Designing a minibinder against the UPF0122 protein SAMN06297422_1431

A phenylalanine at the very end of the target's chain stands out in an otherwise helical site of aromatic, aliphatic and charged side chains. The target is the UPF0122 protein SAMN06297422_1431 from Eubacteriales, possibly a single domain of it, and its partner is a 76-residue minibinder.

Target sequence: MDERLRQTLLYDFYGELLNDHQKNVFSAAVFDDMNYSEISEEFGCSRQAAFDLVKRINRKLENYEERLGLLKRFMSVRDRMNVLGDKIEDIEKHISETDLSNKEINTINKKLDDILAYSKEIVEDF

Starting binder: NSNEGLSPEEREVRRLRLQLYLKGMLKAFRRAGFSLEQTAEFVLALARSKKDPKLVQFAKDLIAKQAAKEAAAANQ

In silico complex, binder last:
Amino acid sequence: MDERLRQTLLYDFYGELLNDHQKNVFSAAVFDDMNYSEISEEFGCSRQAAFDLVKRINRKLENYEERLGLLKRFMSVRDRMNVLGDKIEDIEKHISETDLSNKEINTINKKLDDILAYSKEIVEDF
Amino acid sequence: NSNEGLSPEEREVRRLRLQLYLKGMLKAFRRAGFSLEQTAEFVLALARSKKDPKLVQFAKDLIAKQAAKEAAAANQ
């Protein structure tokens, strides 16, 4: 996984557990793409202190993930939902290429409903 | 499934943890390119799977806030 994407996802799950100063510093570094010289000027600290603070914030977010595993769970669900989405698109393509009766359409819709129910069961395993 | 046998405090901690997860899931799915509709359906399904009406209401409010935020951003 791209490191910037990982930082962003960790913040999505755990950012509200940071204090306001830490949120502001993280946002400056990651969302606003500020370098440490810009961060140090914005927050009134040395460039080394800015680097150390950003590093500490990232460590804190990783520690939450080590204990709670919410990003890992999200990635598993995301990957499975993408696979299910691909399977649904394949069925829809076959339907559009086939001259089906109303009875056959209803049967296919029931199969799609079963797939949807399966995807909801994935969610329930949390 | 484990609400049975939990103290009121343990049940509240579990709900707060699930609320944290629902917020993160919504943001993360939107960032991953899922539509708001797809994301909302998933977040609601997750909340409903826990059989906790307060969690379901939290999920509905969360989705409504996100929809309003995105509508406001689209007008910028």

Every structure here is computed, and every effect on binding is estimated from those models rather than measured. Mutations are always in the binder, and each candidate is made from the current lead, the best design up to that point.

1. What does R31A do to the starting design? Prediction: It binds far worse. In the binder's first helix, R31 rests against target T8 and forms a salt bridge with target D12. Alanine has neither the reach nor the charge for this, which probably explains why no reliable complex emerges.

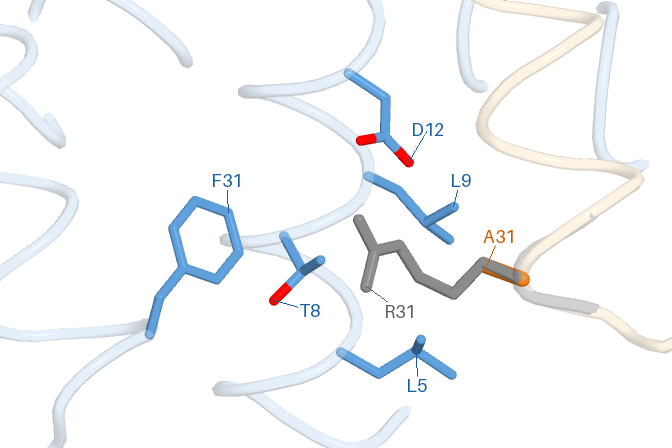
R31A is laid onto the earlier pose near target T8, D12 and F31, with the old side chain gray, the new one orange and the target's residues blue. Only one of the repeated predictions is pictured each time, with dashes for its possible hydrogen bonds; the discussion ignores those that don't recur across predictions.

2. How does A28V fare? Prediction: Binding is worse than with the current lead. A28, also in the first helix, tucks its methyl group against target F13 and F74. With valine the binder's placement becomes uncertain, suggesting little room for a branched side chain beside these rings.

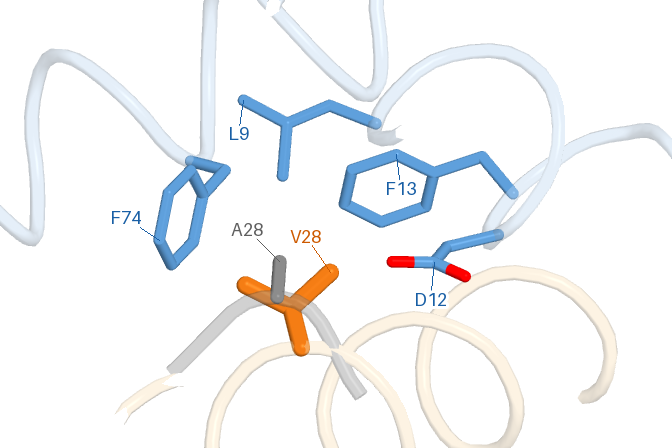
A28V is shown with target L9, D12, F13 and F74.

3. What follows from combining L20W, Y21M and M25R? Prediction: This candidate binds far worse. Along the first helix, L20 meets target E16 and L70, Y21 meets target F13, L70, R73 and F126, and M25 meets target F13 and F74. The new side chains cannot be placed with confidence. Putting a charge among aromatic rings may be costly, but any of the three mutations could be responsible.

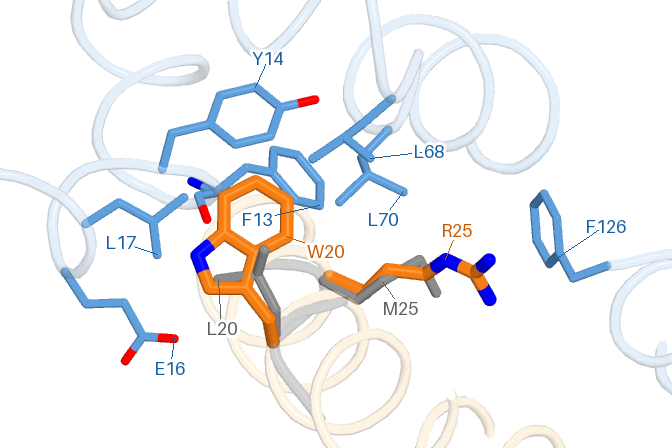
L20W and M25R are overlaid on the earlier pose near target F13, E16 and L70.

4. What about R17M, K27F and F29L together? Prediction: The trio binds worse. In the current lead's first helix, R17 lies near the similarly charged target R73, K27 touches target D12, and F29 covers target F74, V77, R78 and M81. The candidate has no dependable bound arrangement. Losing lysine beside an acid, or losing the broad ring, may outweigh any relief from repulsion.

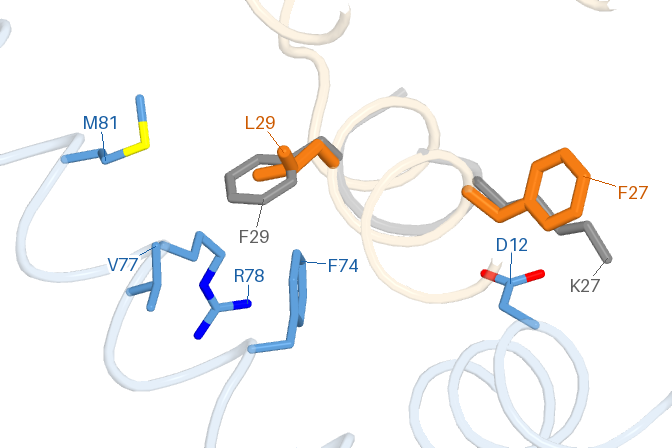
F29L and K27F appear on the earlier pose with target D12, F74, V77, R78 and M81.

5. Where do R17W and L46V leave the design? Prediction: They leave it binding worse. Tryptophan removes the positive charge near target R73 but adds bulk, while valine shortens a second-helix side chain that leans on target F126. The modelled complex is too uncertain to show which matters.

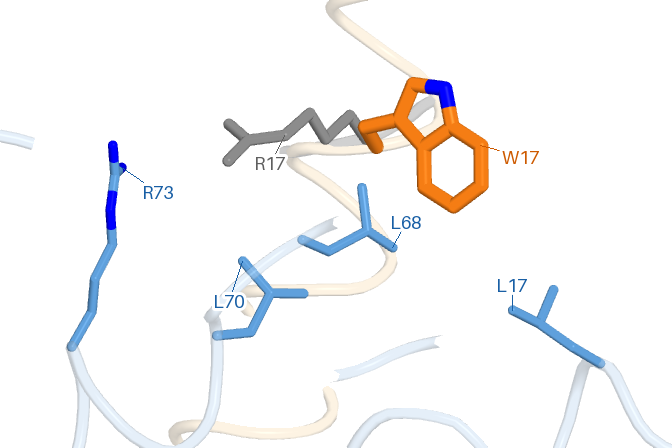
R17W is superimposed on the earlier pose beside target L17, L68, L70 and R73.

6. How does the binder respond to Y21R and F29M? Prediction: It binds worse. Both mutations remove aromatic rings, one facing target F13, L70, R73 and F126, the other the patch around target F74. Flexible chains may cover these largely nonpolar surfaces less well, though no trustworthy new contacts are available to confirm it.

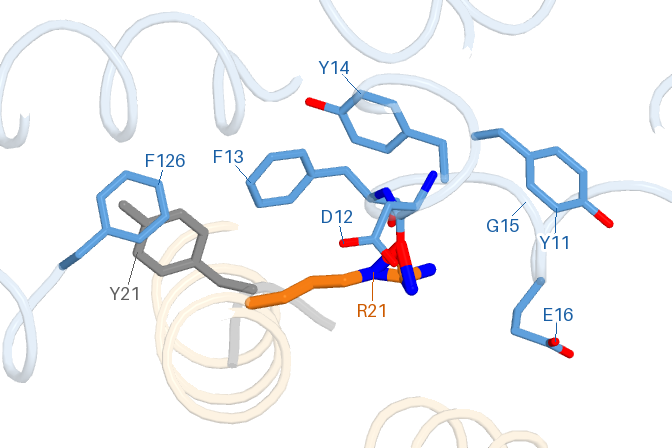
Y21R is drawn with target D12, F13, Y14, E16 and F126.

7. What is the effect of A28Q? Prediction: Far worse binding results, so the starting design remains the current lead. Glutamine brings a long polar chain where alanine fits against target F13 and F74, and the binder finds no convincing position. Taken with valine, this points to a need for a small residue.

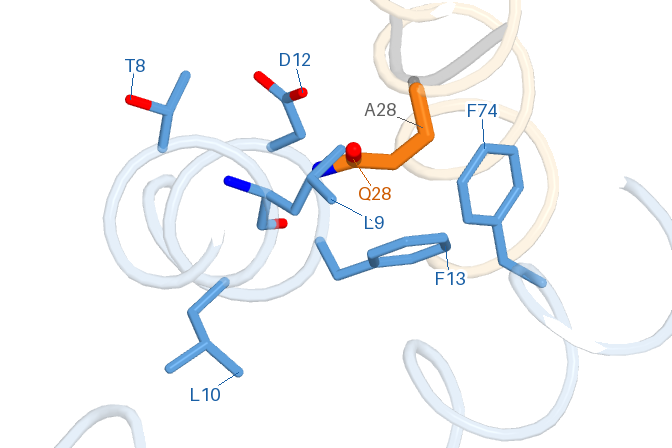
A28Q is set on the earlier pose near target L9, D12, F13 and F74.

8. What happens with R17E, Y21F and Q38K? Prediction: The candidate binds better and becomes the current lead, carrying all three forward. E17 replaces a like charge near target R73 with an opposite one, although it only grazes that residue and target L68 and L70. F21 sheds the tyrosine hydroxyl, keeps its contacts with target F13, L70, R73 and F126, and adds target F74. Position 38, in the second helix, has no lasting target contact before or after. Reduced repulsion and a better nonpolar fit are both plausible, but neither is tested alone.

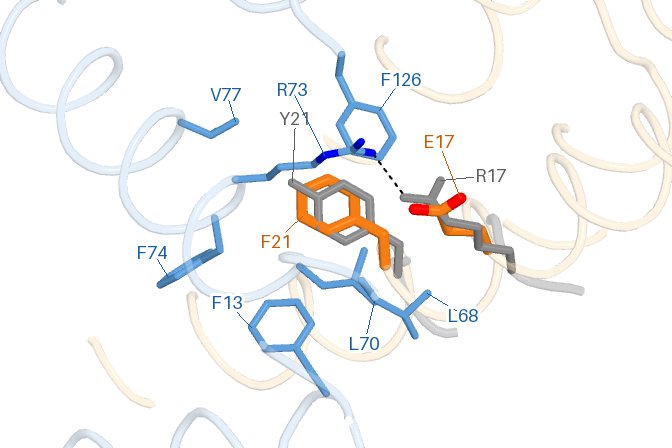
Y21F and R17E are shown among target F13, L68, L70, R73, F74 and F126.

9. How do L20Y, F21L and G24M compare with the current lead? Prediction: Together they bind far worse. Beforehand, L20 lies against target Y14, E16 and L70, F21 sits among the target's phenylalanines, and G24 in the same helix just brushes target D12 and F13. Afterwards the docking is unreliable, perhaps through crowding at binder positions 20 and 24 or loss of the ring at 21.

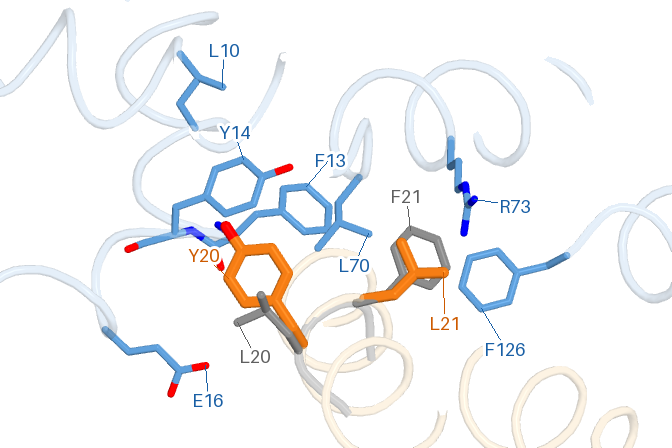
F21L and L20Y are overlaid on the earlier pose with target F13, Y14, E16 and L70.

10. What comes of A28R, F34N and K50I? Prediction: Binding becomes far worse. Arginine enters alanine's small space beside target F13 and F74, and asparagine replaces a loop ring that touches target M81. Isoleucine cannot supply the side-chain hydrogen bond that K50, in the second helix, gives the backbone of target F126. Each could contribute, and no credible complex separates them.

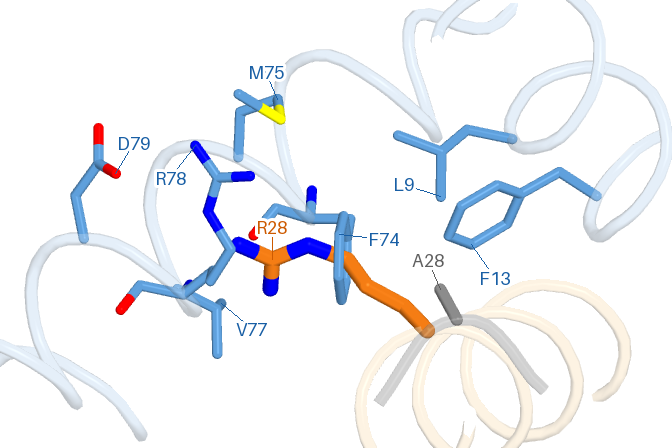
A28R is placed on the earlier pose near target L9, F13, F74 and R78.

11. What do R14K, L20I and K50R change? Prediction: They make the design bind far worse. In the current lead, first-helix R14 skims target F126, L20 contacts target Y14, E16 and L70, and K50 bonds to the backbone of target F126. All three mutations preserve chemical class, yet the binding mode becomes unclear. Side-chain shape may therefore matter at one or more of these positions.

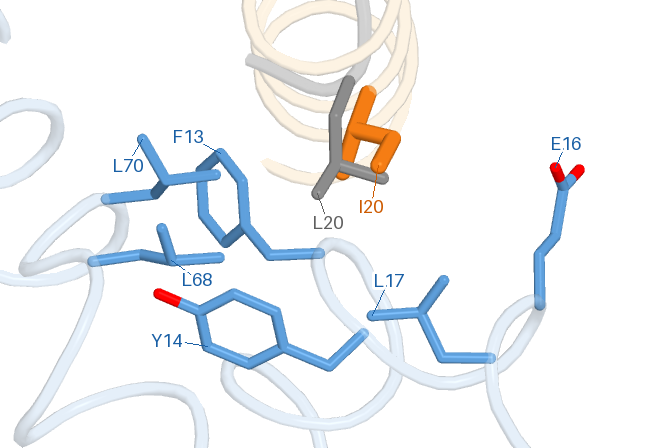
L20I is seen beside target Y14, E16, L17 and L70.

12. What does R31A do in the current lead? Prediction: Here too it binds far worse. The contact with target T8 and the salt bridge to target D12 are removed, and the binder again lacks a well-defined position. The same result in two backgrounds suggests that this arginine is an anchor.

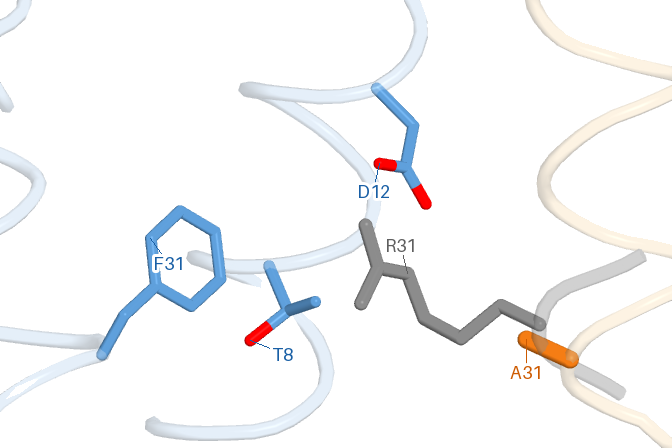
R31A is shown with target T8, D12 and F31.

13. How does a candidate with L20H, F21V and K27L perform? Prediction: It binds far worse than the current lead. Histidine brings polarity to leucine's place beside target Y14, E16 and L70, valine offers the target's aromatic cluster less surface, and leucine removes a positive charge near target D12. These are possible causes only, since the new interface is unresolved.

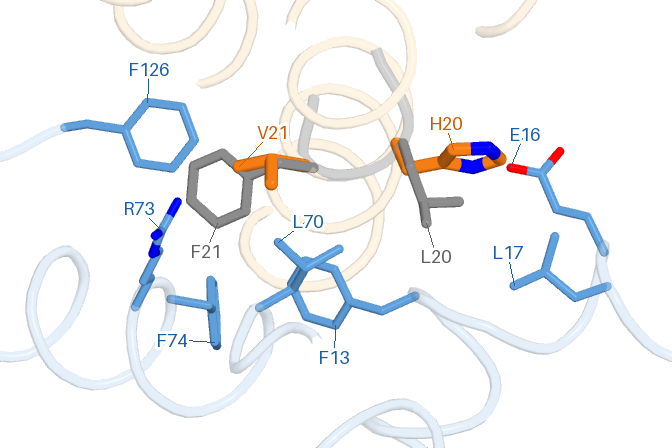
F21V and L20H are laid over the earlier pose near target F13, E16, L70 and F74.

14. What difference does F34Y make? Prediction: The design binds better, and Y34 is kept in the new current lead. This loop residue trades packing against target M81 for a hydrogen bond to target N82, while binder F29 also loses touch with target M81. Tyrosine's hydroxyl plausibly suits this more polar edge of the site.

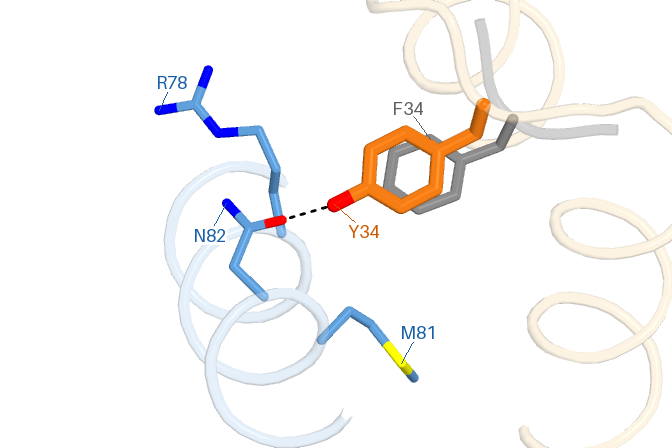
F34Y is drawn beside target R78, M81 and N82.

15. What results from K27N, A28N and F29Y? Prediction: This combination binds worse. Like the lysine before it, N27 touches target D12 and bonds to its backbone. N28 gains a hydrogen bond to target D12 and keeps target F74 but loses target F13, while Y29 keeps target F74 and loses target R78. The added polar contact may not repay the lost packing and charge.

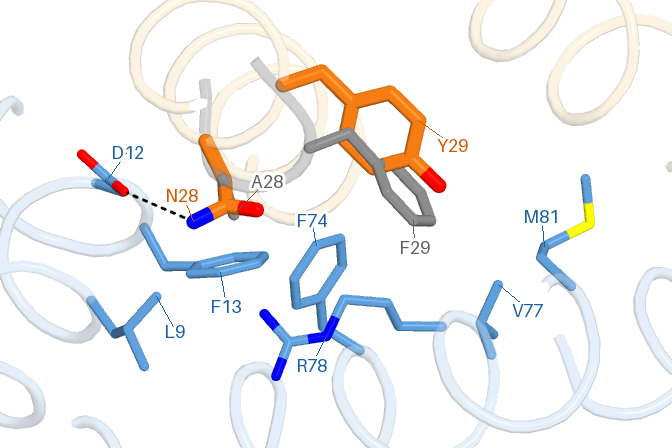
A28N and F29Y appear with target D12, F13, F74 and R78.

16. How does N1S affect binding? Prediction: Binding is about the same, and the current lead stays. N1, at the binder's tip, hydrogen-bonds to the backbone of target D125, whereas serine makes no persistent contact. A bond from a presumably mobile chain end seems to contribute little.

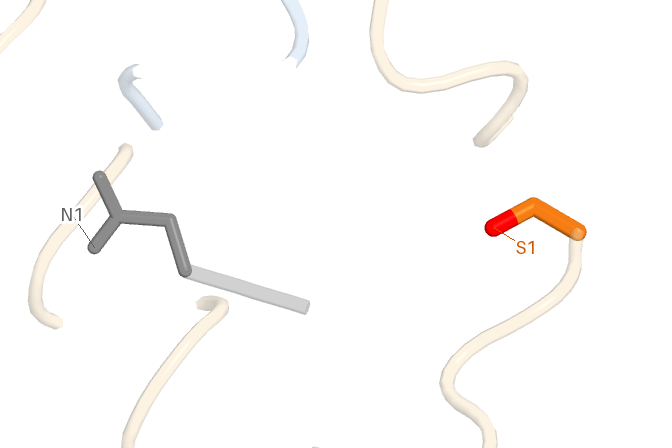
N1S is shown with the old binder laid onto the new pose and no target residue near enough to draw.

17. What is the outcome of L20P, M25I and K50E? Prediction: The candidate binds far worse. The original residues meet target Y14, E16 and L70, target F74, and the backbone of target F126, respectively, and their replacements yield no reliable complex. Proline may distort the first helix, isoleucine may fit poorly, and glutamate could be repelled by the target's terminal carboxylate.

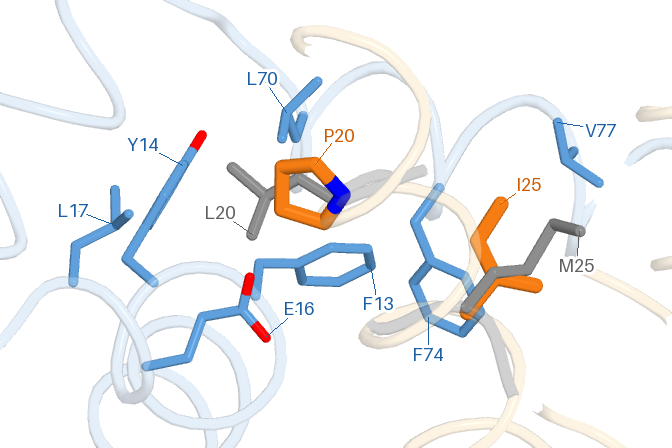
L20P and M25I are superimposed on the earlier pose near target F13, Y14, E16, L70 and F74.

18. What do K27R and V43I do together? Prediction: The pair binds better, and both join the current lead. R27 preserves lysine's packing and backbone hydrogen bond with target D12 and adds a salt bridge to target E16. Position 43, in the second helix, makes no regular target contact with either side chain. Elsewhere, binder M25, F29 and F42 gain contacts with target F13, M81 and V77, respectively, while binder F29 leaves target R78 and binder Y34 loses its bond to target N82. The salt bridge is an appealing explanation, but I43 could also help by adjusting the binder's own packing.

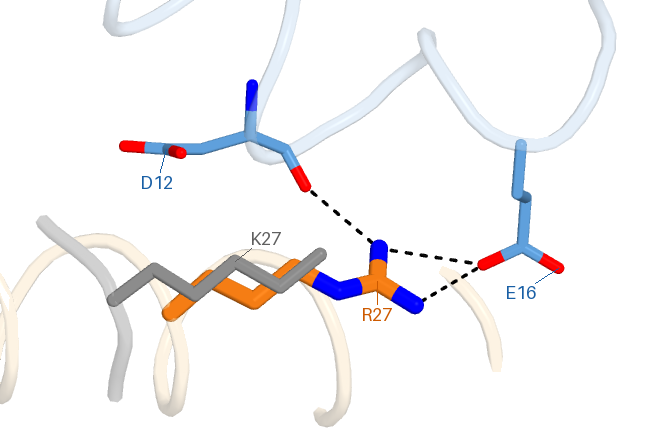
K27R is shown with target D12 and E16.

Candidate 18 is the best design overall. It carries R17E, Y21F, K27R, F34Y, Q38K and V43I, has a confidently modelled interface, and is predicted to bind far better than the start.

Final binder: NSNEGLSPEEREVRRLELQLFLKGMLRAFRRAGYSLEKTAEFILALARSKKDPKLVQFAKDLIAKQAAKEAAAANQ

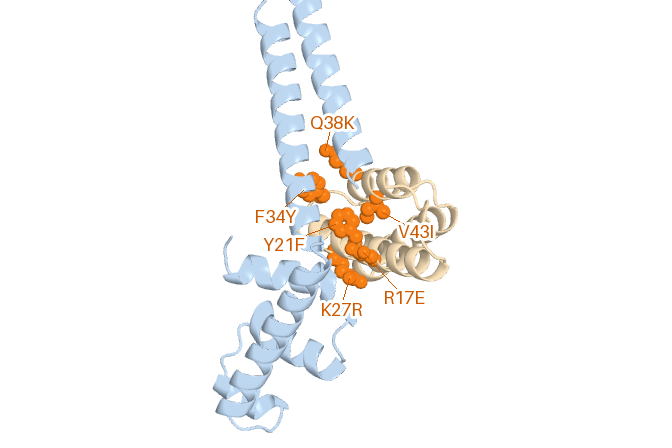
The whole final complex has the target in pale blue, the binder in pale orange and the side chains that differ from the start as orange spheres.

What does this target want from a binder? The predictions favor a helix that lays nonpolar side chains across target F13, L70, F74 and F126. In the binder these are leucine at 20, phenylalanine at 21 and 29, methionine at 25 and a small alanine at 28. Beside that face, they favor positive residues for the target's acids, with binder R31 pairing with target D12, and binder K23 and R27 with target E16. Around the edges, the preferred binder has glutamate at 17, tyrosine at 34 near target M81, and L46 and K50 holding the target's terminal F126.

The clearest things to avoid, each predicted from single mutations, are removing binder R31 and enlarging binder A28. Candidates that replace binder L20, M25 or K50, or remove the rings at 21 or 29, are also predicted to bind worse, but those mutations come in groups, so their individual costs remain uncertain.